A tyrosine stands among the oily and positively charged side chains of one helix in our target, a DUF7793 domain-containing protein from Bacteroidota. The starting design, a 94-residue minibinder, lies against this helix and its neighbours. All structures and outcomes here are computed, so they are plausible predictions that no measurement has verified.

Target sequence: MSIYPNFKLCKTFPYGSIYKHDTRNIAMVVYAVDATIDLEEAQQIVQEVKSIVDINKNLFGVTMTLKGSTATEKARNFFANDKFSQEITKAMALVIHQLPQRLMLKIYLKFNKPKSPIKAFKSLSSAMNWINTIEHSLIKEHDEIYS

Starting binder: SPELTPEQRAEYKRRIRAILEQAKDAGFGLTDDQITDDFIEDLFEELADDANNNFDKGVRLVQAAHNLYLRILKRILENGPFSAGELLQAIIFD

Modelled complex:
Amino acid sequence: MSIYPNFKLCKTFPYGSIYKHDTRNIAMVVYAVDATIDLEEAQQIVQEVKSIVDINKNLFGVTMTLKGSTATEKARNFFANDKFSQEITKAMALVIHQLPQRLMLKIYLKFNKPKSPIKAFKSLSSAMNWINTIEHSLIKEHDEIYS
Amino acid sequence: SPELTPEQRAEYKRRIRAILEQAKDAGFGLTDDQITDDFIEDLFEELADDANNNFDKGVRLVQAAHNLYLRILKRILENGPFSAGELLQAIIFD
């Protein structure tokens, strides 16, 4: 049983927890308060996500960073170059409670256009609403191609 | 809390514009064409909502965003330029 609606807890690490949506191909990583993510931790997170999702379906990601979580240079570099996240995930919602990070992210996204949509939100609820719109538009696009 | 006055709204937007101009000058890839009134309004709306229209809180939040930008710049100066992906991760992981 999970404290996040419609998400099931799949794995807990000291530095964060990984959830899967009950019925949809959505993985969520919640980084623990004051966690420090080094290379090994980053690799474990990606490996666990791969083990719980269906790579043959549209995959959506949610990343939630709790206060004080940080990553080393090696971990940041690993995430930046990880082909699973860059090639497989159709959209990534970032749940970032701190306004300074959300503002900086909006500025980043103005001039850096990622291959797949990325957007920041104050809450999981608003992140899920956005993922719903992306998922719906992919369904429409599929129907138009094969109808 | 009372709504922000027109003068307070203008001050928030002026401070947001200052951060954007500094990011442009530091080579984050922003151009003058991307620093638009609509973009500043979008950032302002999120700031005002998060501050619950409390002017002093909003000023502190803008300063915190500026300080985050300065920390990222310091990392670039010490370690060399980030790729776009590494910059994203630096923002996500405070």

Each candidate makes replacements in the template, the best binder so far, and is compared with it.

## Candidate 1

How does Q34D/A65F/I91L alter the predicted interaction with the target? It leaves it about the same, and the template stays.

On binder helix 3, A65 touches only target P100, while F65 also reaches L103, M104 and I107. The loop replacement D34 trades a hydrogen bond to the target's K110 backbone for packing on F111, and L91 keeps its backbone bond to target Q101 but stops packing against it. Gains and losses may cancel.

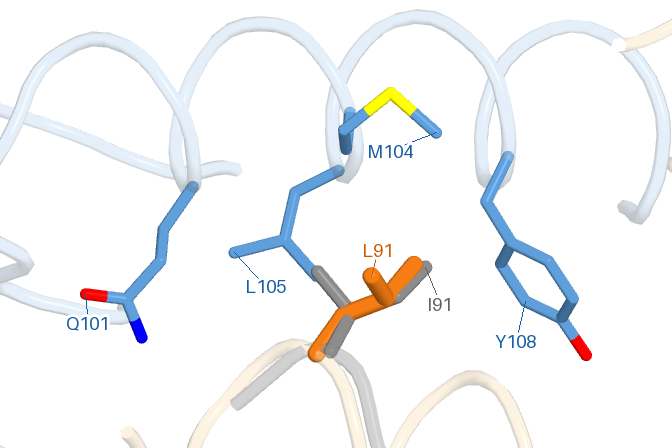
I91L is shown by target Q101, M104, L105 and Y108, with the old side chain gray, the new one orange and target residues blue. The close-ups each come from a single predicted structure, whose polar contacts are dashed; the discussion ignores those that don't recur across predictions.

## Candidate 2

Is L43W/L87F predicted to be favourable or unfavourable for binding? Unfavourable, so the template is kept.

On binder helix 2, W43 retains leucine's contacts with target L103 and K106, adds I107 and hydrogen-bonds to the L103 backbone. On helix 4, F87 extends from target Y108 to M104 and F111. These added contacts do not explain the setback, though the rings may be too bulky.

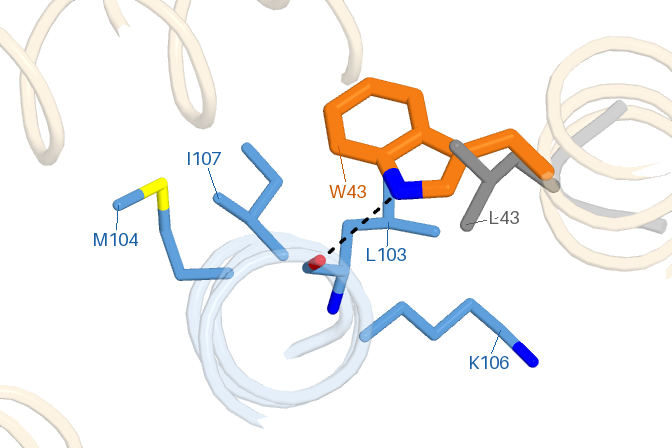
L43W is shown with target L103, M104, K106 and I107.

## Candidate 3

Would swapping the template for Q34M/A65L improve our hit? Yes, a predicted improvement, and this becomes the template.

M34 gives up glutamine's backbone hydrogen bond but packs on both K110 and F111 of the target. L65 reaches beyond target P100 to L103 and M104. Both put flexible hydrocarbon against a greasy surface, which probably helps, although their contributions cannot be separated.

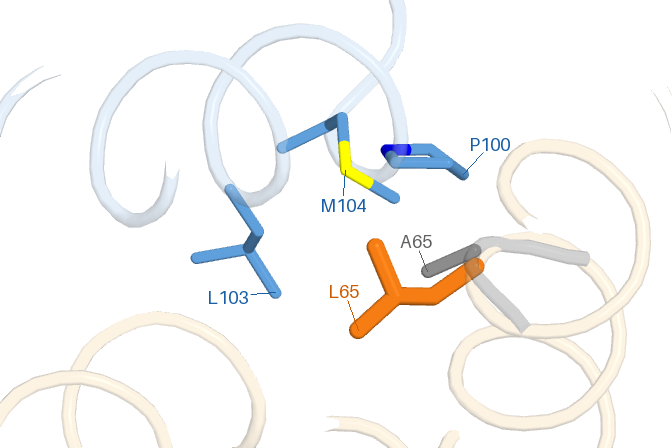
A65L is shown with target P100, L103 and M104.

## Candidate 4

Is A84P/E86Q expected to enhance or reduce affinity? It is expected to do neither, and the template stands.

Both positions lie on binder helix 4. Like alanine, P84 makes a backbone hydrogen bond to target Y108 and packs on N112. Q86 keeps glutamate's hydrogen bond to target N77, a bond that needs no charge.

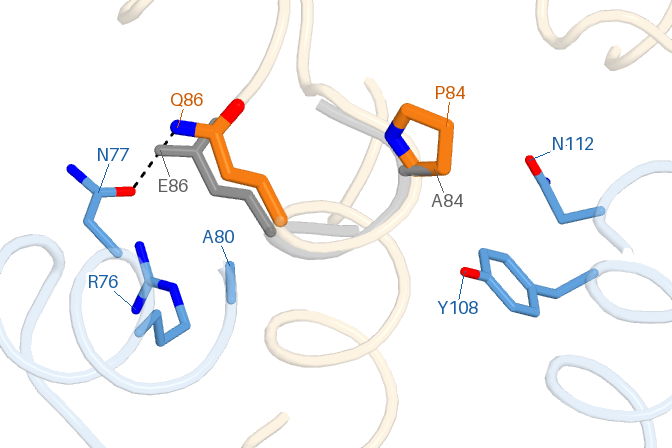
A84P/E86Q is shown with target R76, N77, A80, Y108 and N112.

## Candidate 5

Does F39W/D42Q/A84F lose affinity for the target? Yes, a large loss is predicted, and the candidate is dropped.

In the template, F39 packs on target K106, I107 and K110, D42 forms a salt bridge with K106, and A84 sits beside Y108. The candidate cannot be placed reliably, so its contacts are unknown. Removing the charge or adding either bulky ring could be responsible.

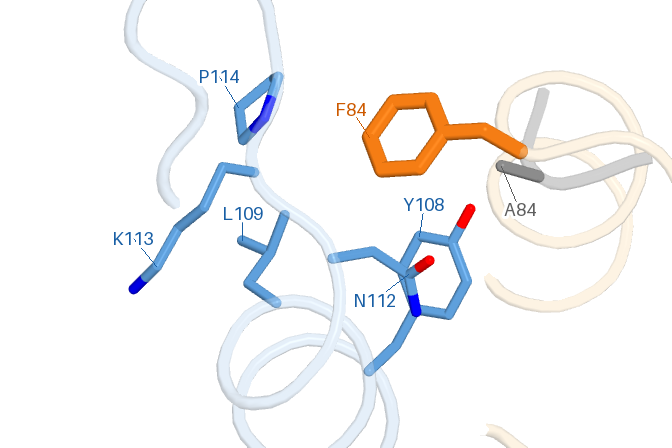
A84F is shown with target Y108, L109, N112, K113 and P114.

## Candidate 6

How does N79K/A84F/I91M alter the modelled interaction? It is greatly diminished, so nothing carries forward.

F84 packs on target Y108, L109, P114 and I118 but loses the backbone bond to Y108. M91 keeps only target M104, losing L105, Y108 and the backbone bond to Q101. On helix 3, K79 hardly reaches target E73, which asparagine touched. The lost bonds suggest that binder helix 4 is dislodged.

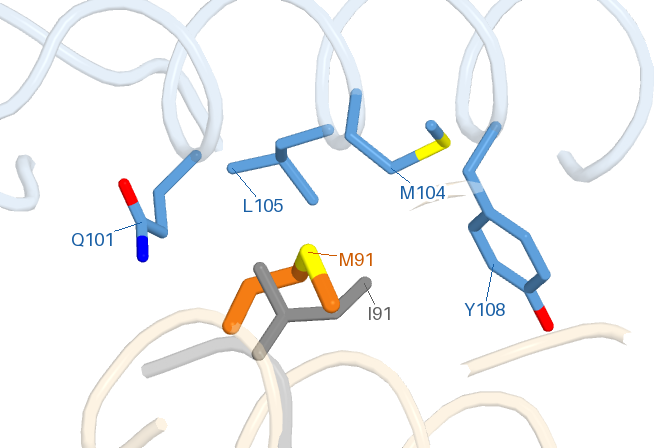
I91M is shown with target Q101, M104, L105 and Y108.

## Candidate 7

Is A23M/D50E/A84P favourable or unfavourable for binding? It is predicted to be favourable and becomes the template.

On binder helix 1, A23 has no lasting target contact, whereas M23 reaches target M104 and I107. E50 keeps aspartate's packing on target L99 and salt bridges to R102 and K122. P84 retains the backbone bond to target Y108 while leaving N112. Methionine's new hydrophobic packing is the likeliest cause, but it is never tested alone.

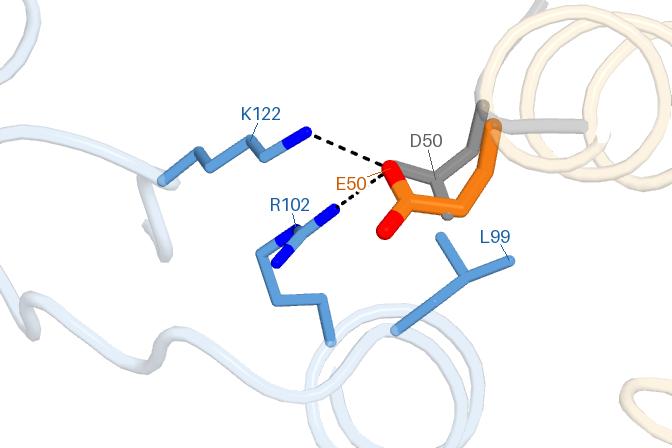
D50E is shown with target L99, R102 and K122.

## Candidate 8

Would adopting M34Y/L68M/P84I improve our hit? No, it is a large predicted setback, and the template remains.

Y34 covers target K110 and F111 as methionine does. On helix 3, M68 keeps target Q101 and M104 but loses P100. I84 keeps its backbone bond and adds packing on target Y108 and N112. Binder E46 and L61 also leave target L99, hinting at a shifted fit, though the contacts identify no single cause.

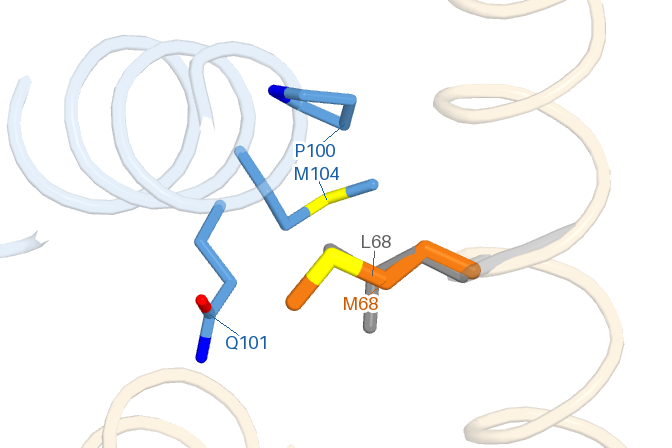
L68M is shown with target P100, Q101 and M104.

## Candidate 9

Is L30A/Q89R/F93L expected to enhance or reduce affinity? It is expected to reduce it sharply and is set aside.

Near the binder's end, F93 nestles among target Y31, T65, S69, T70, A71 and F79. L93 loses T65 and F79, suggesting a less well filled pocket. A30 still touches target F111. R89 keeps glutamine's contacts with target R76 and F79, but brings a positive charge beside another.

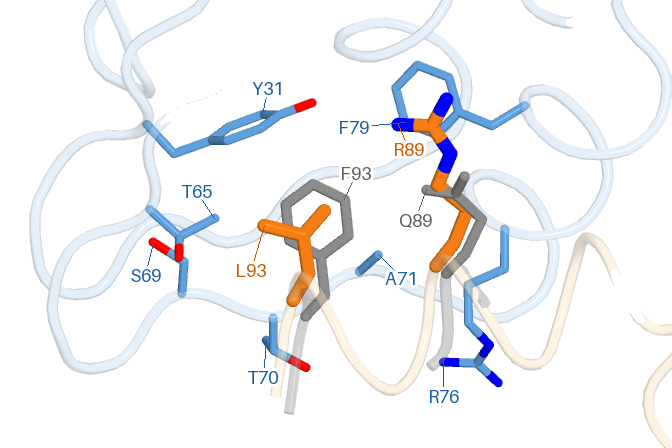
F93L and Q89R are shown with target Y31, T65, S69, T70, A71, R76 and F79.

## Candidate 10

Does L47Y/P84A/L87D lose affinity? Yes, the predicted loss is large, and the template is unchanged.

Y47 touches target L99 and L103 as leucine does, and A84 restores a residue used in earlier templates. D87 stays against target Y108 but loses F111. Putting a charge on this aromatic patch is probably costly, although tyrosine's bulk may also matter.

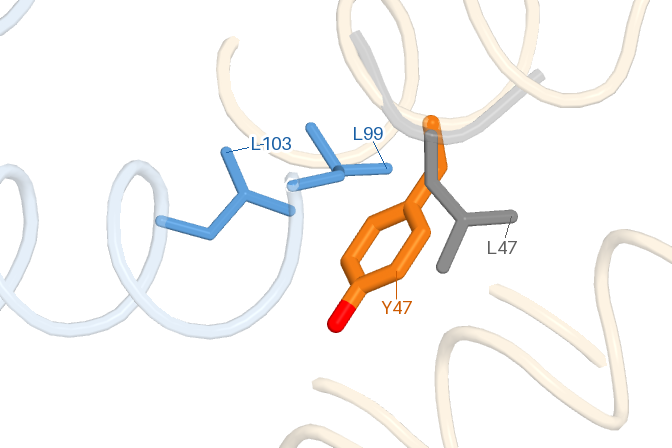
L47Y is shown with target L99 and L103.

## Candidate 11

How does F28H/E50D/N79E alter the computed interaction? It is essentially unaltered, so the template stays.

In the binder loop, H28 loses phenylalanine's packing on target F111. The shorter D50 keeps target L99 and R102 but drops the salt bridge to K122. E79, where asparagine only grazed target E73, approaches that like charge and pairs with target R76. Either the lost contacts matter little or the new pairing offsets them.

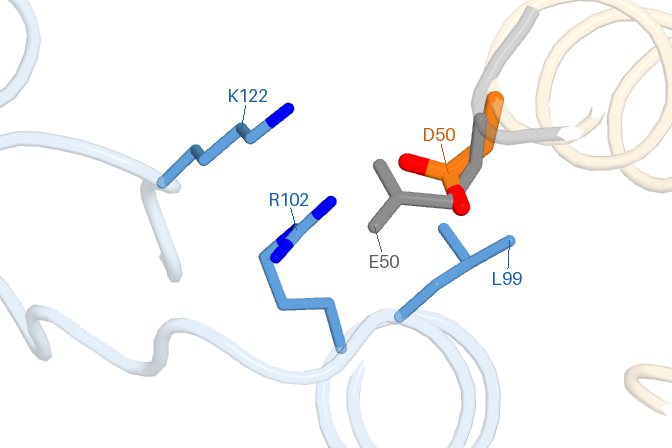
E50D is shown with target L99, R102 and K122.

## Candidate 12

Is L43F/E46L predicted to be favourable or unfavourable? Strongly unfavourable, and it is discarded.

F43 adds target L103 to leucine's contacts with K106 and I107. L46 cannot form glutamate's salt bridges to target R102 and K106, and binder D42 loses its bridge to K106 too. Leaving these positive charges without partners is a plausible cause, as is crowding by another ring at position 43.

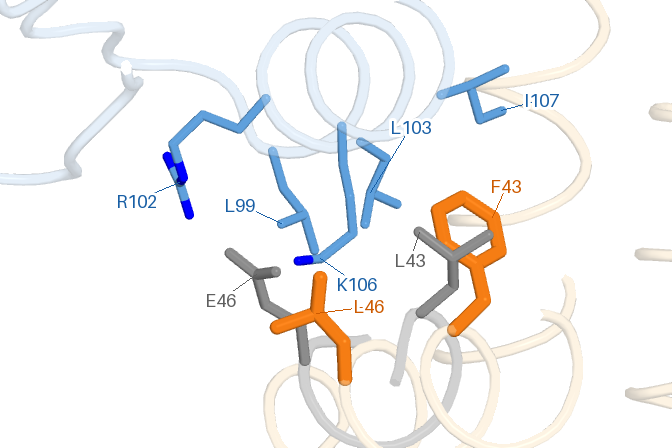
E46L and L43F are shown with target L99, R102, L103, K106 and I107.

## Candidate 13

Would switching to L47A/L65V improve our hit? No, it is predicted to be a lateral change, and the template holds.

A47 withdraws almost entirely from target L99 and L103, while V65 keeps target P100 and L103 but loses M104. The trimming seems tolerated, perhaps because binder M23 and L68 also cover target M104 in the template.

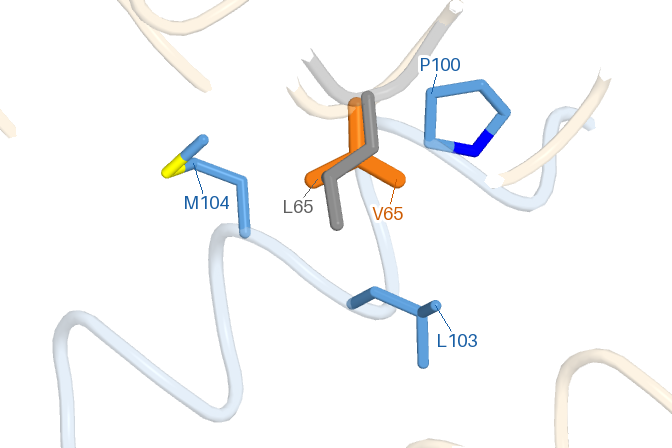
L65V is shown with target P100, L103 and M104.

## Candidate 14

Is L68A/L88V expected to enhance or reduce affinity? A large reduction is expected, so neither replacement is kept.

L68 lies against target P100, Q101 and M104, whereas A68 loses Q101 and only brushes the others. V88 still packs on target Y108, as leucine does. A gap at position 68 is the more obvious explanation, though the shorter valine may contribute.

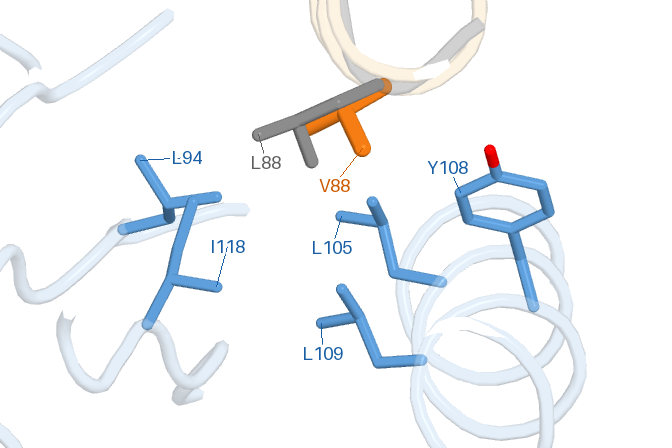
L88V is shown with target L94, L105, Y108, L109 and I118.

## Candidate 15

Does F28I/A90R/F93S lose affinity? Yes, it is predicted to lose a great deal, and the template stays.

I28 preserves packing on target F111. A90 only skims target R76, and R90 finds no stable partner. The small, polar S93 abandons the whole pocket around target Y31 and F79, which is probably the main cost.

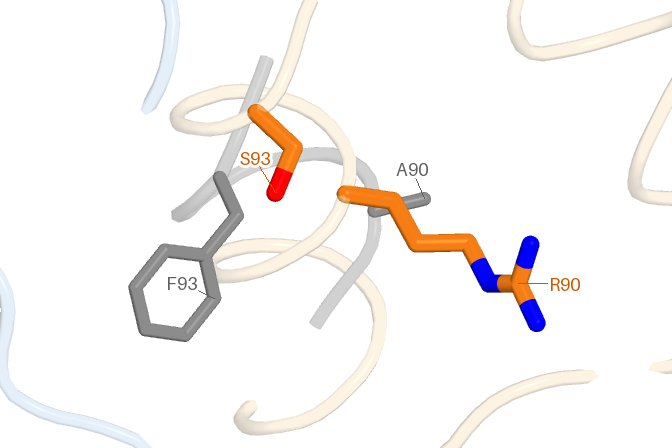
F93S and A90R are shown with the old binder laid onto the new pose, and no target residue is close enough to draw.

## Candidate 16

How does L20K/L61K/F93L alter the predicted interaction? It is severely diminished, and the candidate is dropped.

In the template, L20 packs on target I107, L61 on target L99, and F93 in its pocket. No dependable binding arrangement emerges for the candidate. Besides removing the ring, it puts lysines at oily positions near a positively charged helix, which could upset both folding and binding.

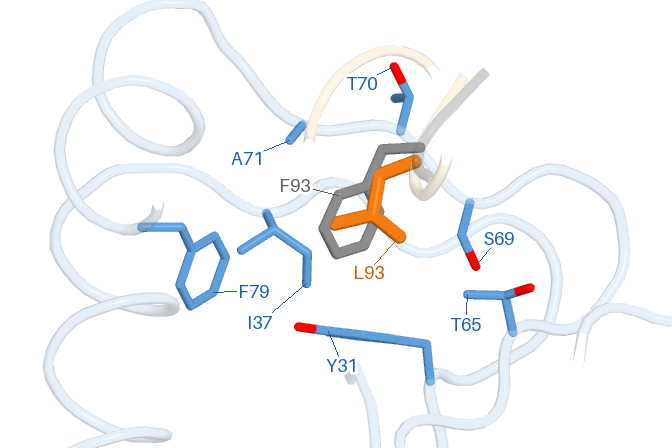
F93L is shown with target Y31, I37, T65, S69, T70, A71 and F79.

## Candidate 17

Is L47V/D94N favourable or unfavourable for binding? Neither, as it looks neutral in the prediction, and the template is retained.

V47 largely lets go of target L99 and L103, much as alanine did. At the binder's last position, N94 packs on target Q101 just as aspartate does, suggesting that this side chain's charge is dispensable.

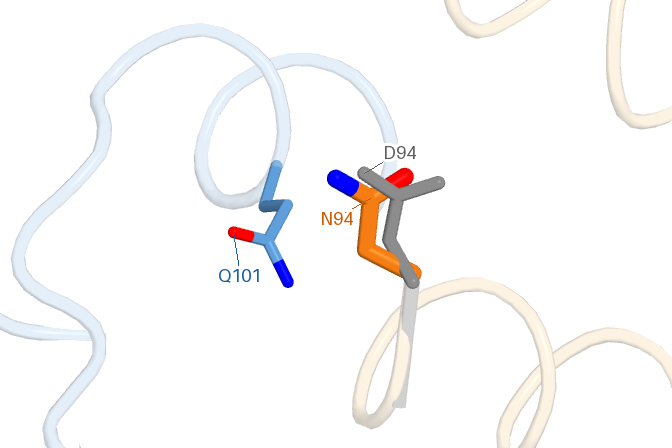
D94N is shown with target Q101.

## The resulting design

The best design is candidate 7, carrying A23M/Q34M/D50E/A65L/A84P. It is predicted to bind far better than the starting design, with a confidently modelled interface.

Final binder: SPELTPEQRAEYKRRIRAILEQMKDAGFGLTDDMITDDFIEDLFEELADEANNNFDKGVRLVQALHNLYLRILKRILENGPFSPGELLQAIIFD

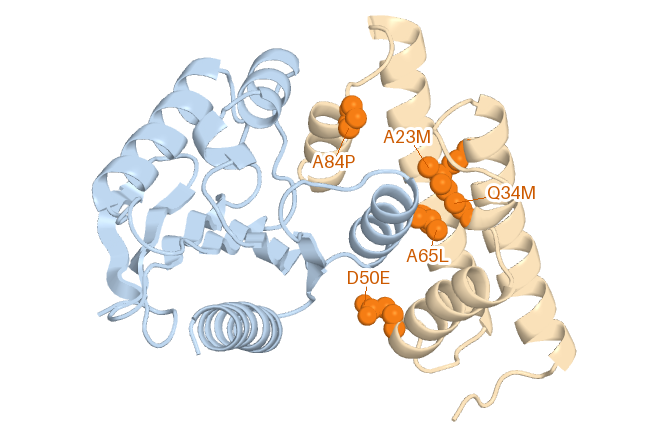
The final complex shows the target in pale blue and the binder in pale orange, with side chains that differ from the start as orange spheres.

## What this target wants

Because replacements come in groups, each preference is an inference. The predictions favour medium-sized hydrophobic side chains along the target helix from L99 to F111: methionine at binder positions 23 and 34, and leucine at 20, 43, 61, 65, 68 and 87. They also favour keeping binder D42 and E46 opposite target K106 and R102, with either acid at position 50.

Toward the binder's end, they favour alanine or proline at 84, backbone hydrogen bonds from positions 84 and 91 to target Y108 and Q101, and F93 in the pocket by target Y31 and F79. Every candidate that replaces this phenylalanine fares far worse.

Binder positions 47 and 65 appear to tolerate smaller side chains, and 86 and 94 accept neutral amides. The predictions discourage rings at 43, bulk at 84, shrinking 68 or 93, and charges at the oily positions 20, 61 and 87.